# Side-chain changes in a minibinder for a bacterial GIY-YIG protein

The starting design is a 75-residue minibinder, and modelling cannot say with confidence how it sits on its target, a bacterial GIY-YIG domain-containing protein. Nothing here rests on measurement: every structure and every effect on binding is computed.

Starting design: NEEDDDDVQYVWLFVADQDEGTAKVYAQRGDRLRLFTGDMEAFLDISEEAETPAEPYRRLLRFAEEGGAEVEDLN

Target, possibly one domain of the full protein: MQYVYLIKSQISNTKYIGCTSDLRKRMEEHSIGKVESTKNYRPAKLIGYEAFLLKSDAQRREKFLKTTEGRRLLKQQYRDILNK

A model of the two together, with the target as the first chain:
Amino acid sequence: MQYVYLIKSQISNTKYIGCTSDLRKRMEEHSIGKVESTKNYRPAKLIGYEAFLLKSDAQRREKFLKTTEGRRLLKQQYRDILNK
Amino acid sequence: NEEDDDDVQYVWLFVADQDEGTAKVYAQRGDRLRLFTGDMEAFLDISEEAETPAEPYRRLLRFAEEGGAEVEDLN
């Protein structure tokens, strides 16, 4: 299983999209500052994820979500939790 | 072989509320769409142990039947 996830900084408006086969391990890595792209945005919350059987489908989804259109979709998909 | 396209592409949308410790899981298999509401850590455990998309769905159903989660049909 592959997971395309969204985390949001608790100290800024920064959001990060990633893909992993091990969510708990990856969330721990973000939390302890092992992920260079997010270490300066800690602490961050898990907002949600989408699960895929195949890595190619997850990677395609991740790539789309990192586009301008994909990020606009994420704001609608997670609208309420992002405004809570 | 094009049988069961519904069985090949599961989209599991997980929305977490870390402050409340709860989560919502939107799960679809075929034409059945369901919403599971329950403990975030329990849902993470169920999601991460699966090797197929059908396994997390079956585990969520069983967990809800045992009283661990609320379930709602969205059809």

Each round makes one change to the binder and compares the result with the reference, the best design up to that point.

## Round 1: W12->F

The predicted consequence of W12->F is stronger binding. The binder now takes up a defined position, with F12, on its first strand, grazing target Y49, E50 and A51. Such light contact suggests that the gain comes from removing an awkwardly large ring. This variant becomes the reference.

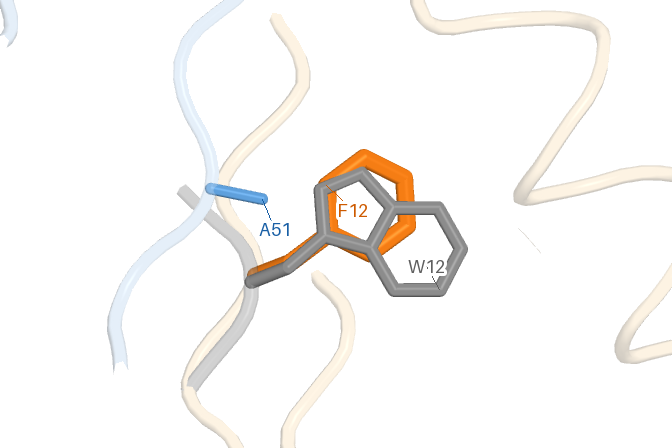
W12->F beside target A51, with the old side chain gray, the new one orange and the target blue. Dashes in these pictures mark polar contacts in a single prediction; the description keeps to bonds found in a majority of the models.

## Round 2: L44->R

Weaker binding is computed for L44->R. In the reference, L44 on the binder's first helix rests against target R24 and Y49; with arginine, the binder has no reliable placement. A positive charge beside target R24 is a plausible cause. Leucine stays.

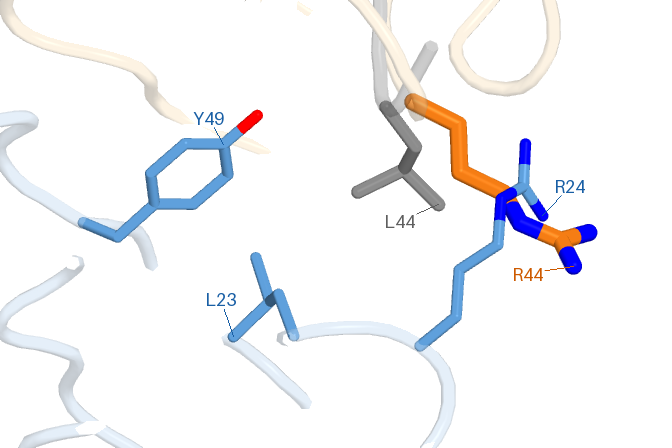
L44->R, laid onto the reference pose, with target L23, R24 and Y49.

## Round 3: A16->P

The A16->P change decreases the binder's predicted affinity. Binder A16, on the first strand, contacts target L46 and shares a backbone hydrogen bond with target I47. Proline lacks a backbone NH and fits strands poorly, which may explain why the variant finds no settled position. It is set aside.

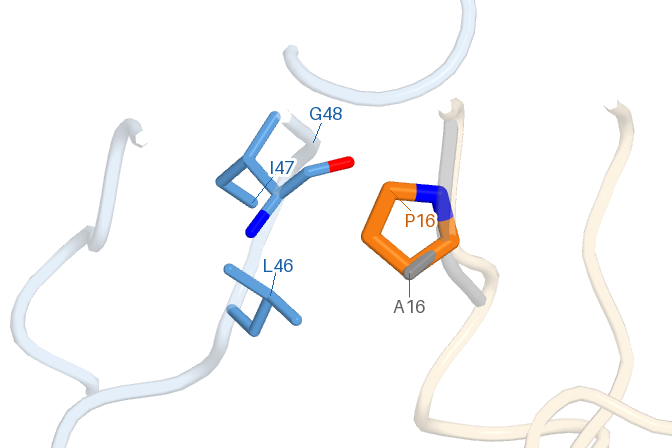
A16->P, overlaid on the reference pose, with target L46, I47 and G48.

## Round 4: E51->D

Placed in the reference, E51->D seems inconsequential for predicted binding. Either acid at this binder loop position only brushes target L53, so shortening the side chain probably disturbs little. The reference keeps E51.

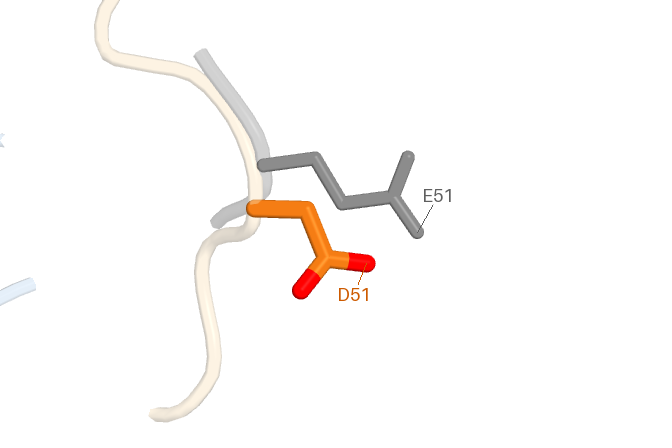
E51->D, with no target residue near enough to draw.

## Round 5: F14->W

Against the reference, F14->W is predicted to make a poorer binder. F14, on the binder's first strand, holds target Y49 through both packing and a backbone hydrogen bond. With tryptophan the placement becomes uncertain, perhaps because the larger ring cannot fit while the backbones stay paired. Phenylalanine remains.

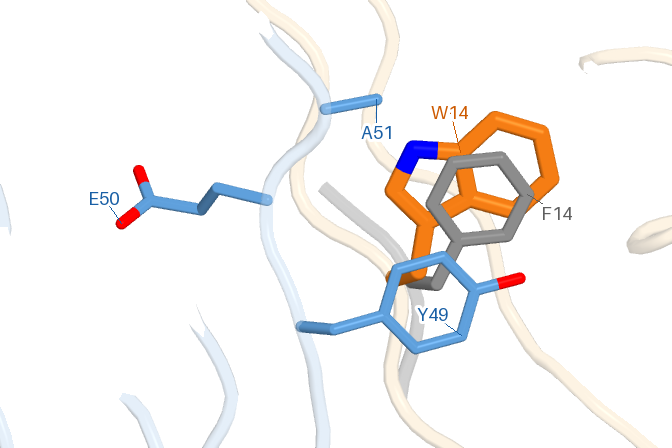
F14->W with target Y49, E50 and A51.

## Round 6: D17->E

With D17->E, modelled binding worsens. D17, also on the binder's first strand, lies against target I81 and forms a salt bridge with target K84. Glutamate keeps the charge but yields no dependable pose, suggesting that side-chain length matters here. The change is dropped.

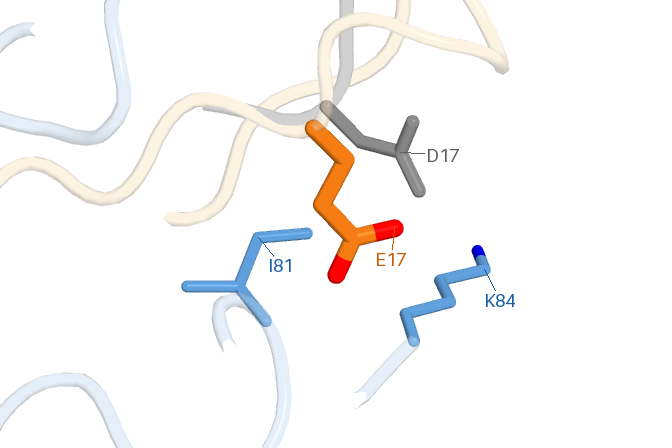
D17->E, superimposed on the reference pose, with target I81 and K84.

## Round 7: L44->W

The expected consequence of L44->W is roughly preserved binding. Leucine contacts target R24 and Y49, whereas tryptophan keeps R24 and trades Y49 for target L23 and L46. This patch appears to accept hydrophobic bulk more readily than arginine's charge. With no clear gain, the binder keeps L44.

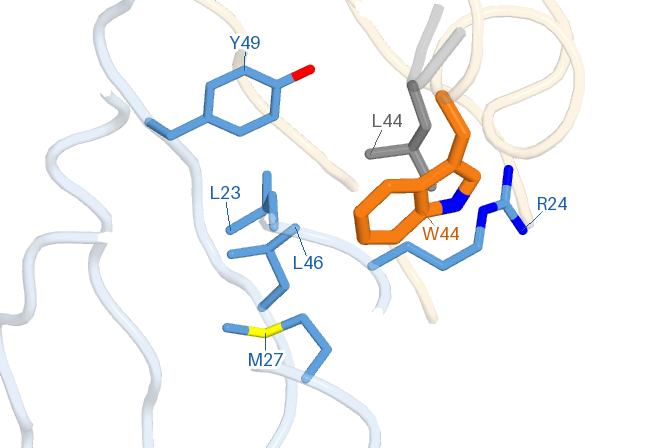
L44->W among target L23, R24, M27, L46 and Y49.

## Round 8: A16->L

Much tighter binding is computed for A16->L. Leucine retains alanine's contact with target L46 and its backbone bond to target I47, and also reaches target Y49. Elsewhere, binder S47 gains a hydrogen bond to target Y3. Leucine probably fills space that alanine leaves empty while, unlike proline, supporting strand pairing. L16 joins F12 in the reference.

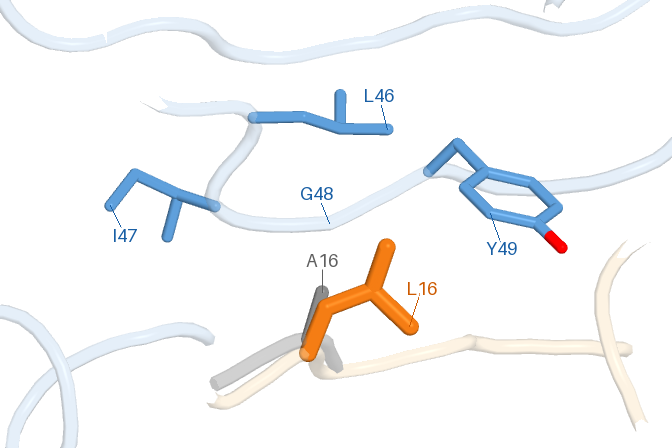
A16->L with target L46, I47, G48 and Y49.

## Round 9: V15->M

The V15->M change sharply decreases predicted affinity. Valine, on the binder's first strand, nestles against target Y78 and I81; methionine keeps only Y78. Packing is also lost between binder L13 and target Y78, and between binder D17 and target K84. A long, flexible chain may unsettle neighbours that a compact, branched one holds in place. Valine stays.

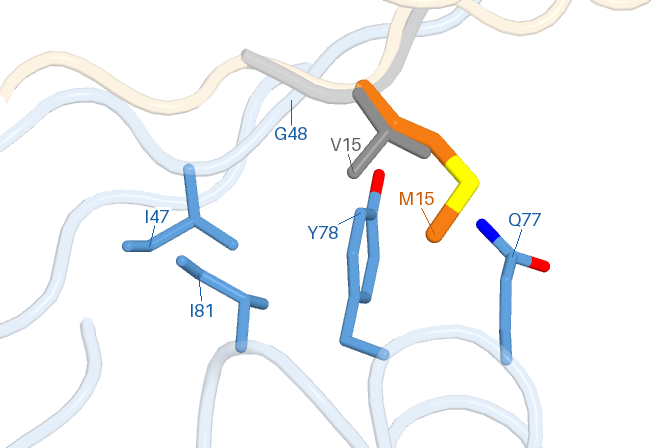
V15->M with target I47, G48, Q77, Y78 and I81.

## Round 10: F14->L

In the reference, F14->L appears highly unfavorable to modelled binding. Phenylalanine's packing and backbone bond with target Y49 give way to a complex with no trustworthy arrangement. Since tryptophan also does worse, the site seems to need the particular size and flat shape of a phenyl ring. The binder retains F14.

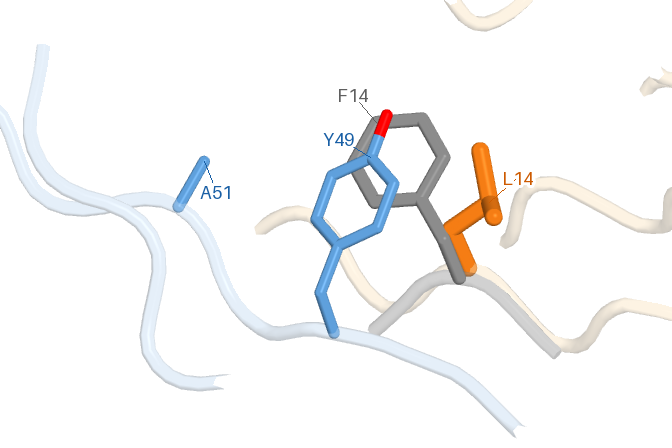
F14->L beside target Y49 and A51.

## Round 11: P56->W

P56->W is predicted to leave the binder poorer than the reference. Proline, on the binder's second helix, hardly reaches target M1, while tryptophan lies against target M1, Y3 and A51. Binder S47 moves its hydrogen bond from target Y3 to Y49, and binder E48 meets target R24 but also nears the like-charged target D22. That repulsion, or the ring's bulk, may outweigh the added contact. The change is not kept.

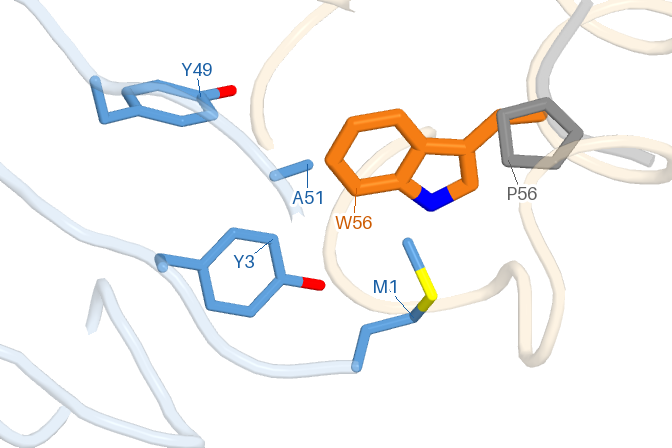
P56->W with target M1, Y3, Y49 and A51.

## Round 12: A50->F

With A50->F, computed binding worsens greatly. Both side chains contact target M1 from a binder loop. Binder L44 loses its packing against target R24 as binder E48 gains it, and binder S47 swaps its hydrogen bond to target Y3 for bonding and packing with target Y49. The ring may displace the adjoining helix. Alanine stays.

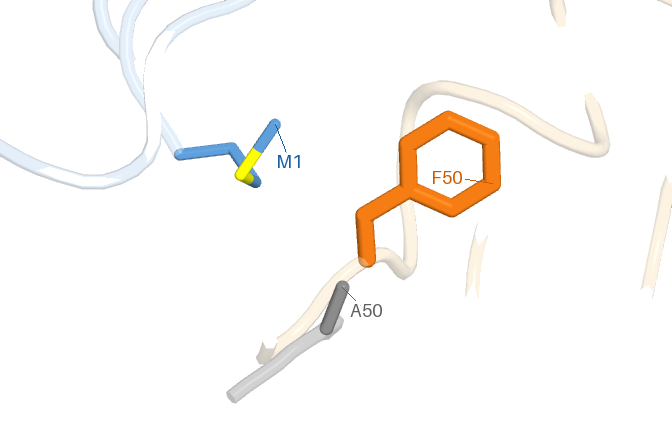
A50->F next to target M1.

## Round 13: A50->I

The predicted consequence of A50->I is much weaker binding. Like alanine, isoleucine contacts only target M1. Binder S47 again turns from target Y3 to Y49, and binder E48 again meets target R24. Neither larger residue finds a new partner, so this position probably has little spare room. The reference is unchanged.

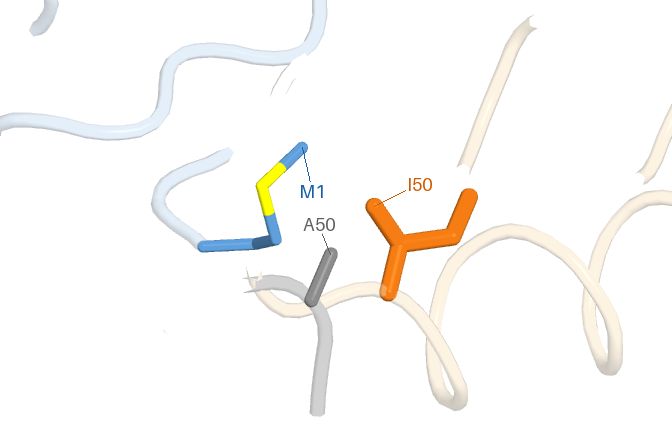
A50->I next to target M1.

## Round 14: P56->L

Far tighter binding is computed for P56->L. Leucine settles against target M1, which proline only skims. Binder E48 gains a salt bridge with target R24, and binder S47 exchanges its hydrogen bond to target Y3 for bonding and packing with target Y49. Meanwhile, binder F12 loses a backbone bond to target A51, and binder D17 loses packing against target K84.

The S47 switch also occurs in poorer variants, so it cannot by itself explain the gain. More likely, leucine covers target M1 without tryptophan's bulk and allows better charge pairing. L56 is carried forward with F12 and L16.

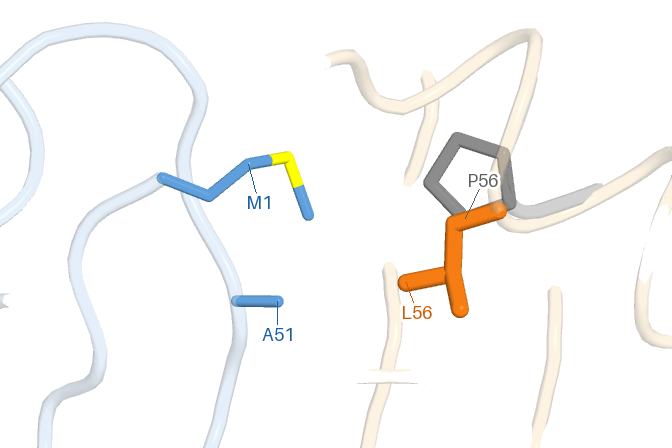
P56->L with target M1 and A51.

## Round 15: S47->M

The S47->M change greatly decreases expected affinity. Serine, on the binder's first helix, sits against target Y3 and Y49, with a backbone hydrogen bond to Y3. Methionine keeps these and reaches target L23, but loses serine's hydrogen bond to Y49; binder L16 also loses packing against target I47. The extra hydrophobic contact apparently cannot make up the loss. Serine remains.

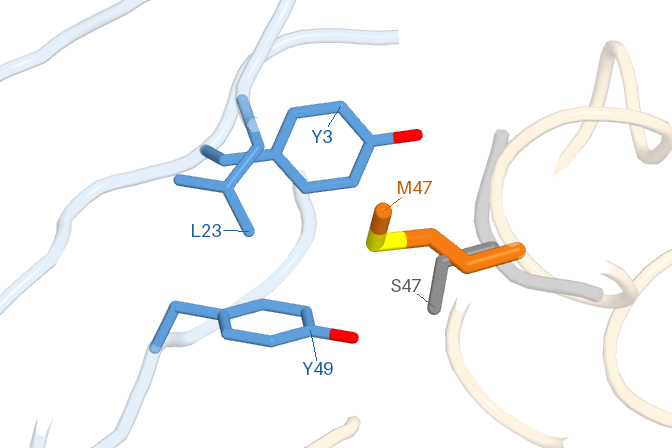
S47->M among target Y3, L23 and Y49.

## Round 16: S47->N

Placed in the reference, S47->N seems unfavorable to predicted binding. Asparagine preserves serine's contacts with target Y3 and Y49, hydrogen bonds included, and binder Q18 gains contact with target K45. Yet binder L16 again loses packing against target I47. Small size therefore appears to matter as well as polarity, and the binder keeps S47.

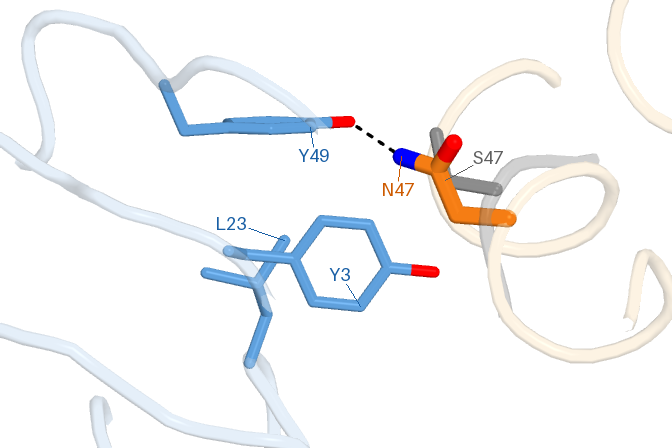
S47->N among target Y3, L23 and Y49.

## Round 17: L56->R

Against the reference, L56->R is predicted to make a far poorer binder. Leucine's packing against target M1 gives way to glancing contact with target M1, Y3 and A51, and binder L44 comes away from target R24. A charged side chain is probably a poor match for this largely nonpolar patch. Leucine stays.

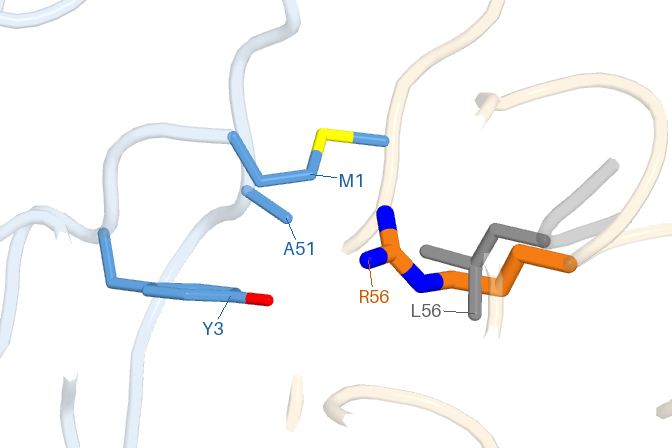
L56->R with target M1, Y3 and A51.

## Round 18: Q18->W

With Q18->W, modelled binding holds about level. Glutamine, in a binder loop, scarcely meets target K45 and L46; tryptophan lies against both and hydrogen bonds to the L46 backbone. Binder D17 also regains packing against target K84. The contacts do not explain why no benefit follows. The reference keeps Q18.

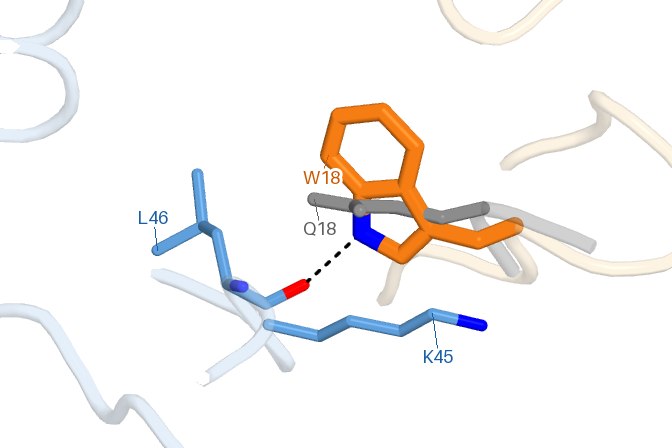
Q18->W beside target K45 and L46.

## The resulting design

The best design overall carries W12->F, A16->L and P56->L. It is predicted to bind far better than the start, and its interface is modelled with confidence.

Final sequence: NEEDDDDVQYVFLFVLDQDEGTAKVYAQRGDRLRLFTGDMEAFLDISEEAETPAELYRRLLRFAEEGGAEVEDLN

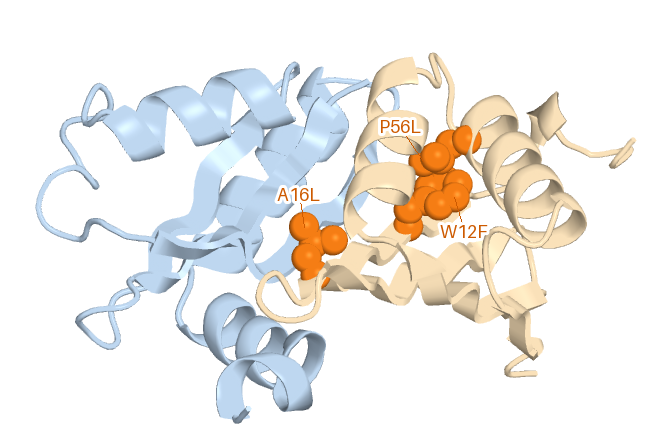
The whole final complex, with the target pale blue, the binder pale orange and side chains that differ from the start as orange spheres.

## What this target wants from a binder

The predictions favor a binder strand that pairs with the target's own, through backbone bonds from binder F14 to target Y49 and from binder L16 to target I47. Along this binder strand they prefer phenylalanine to tryptophan at 12, phenylalanine at 14, compact valine at 15, leucine at 16 and the short acid aspartate at 17. Binder L13, V15 and D17 together cover the target's helical Q77, Y78 and I81.

On the binder's helices, the models favor a hydrophobic residue at 44, a small, polar serine at 47 against target Y3 and Y49, and a medium-sized hydrophobic leucine at 56 against target M1. Alanine suits loop position 50. Acids complete the modelled interface: binder E41, D45 and E48 pair with target R24, binder D19 with target K45, and binder D17 and E20 with target K84, though of these acids only D17 is varied.

The predictions argue against proline at binder position 16, arginine at 44 or 56, tryptophan or leucine at 14, tryptophan at 56, and larger side chains at 15, 17, 47 or 50. The changes tried at loop positions 18 and 51 make little difference. Throughout, a side chain's fit appears to be a better guide to predicted binding than how much of the target it touches.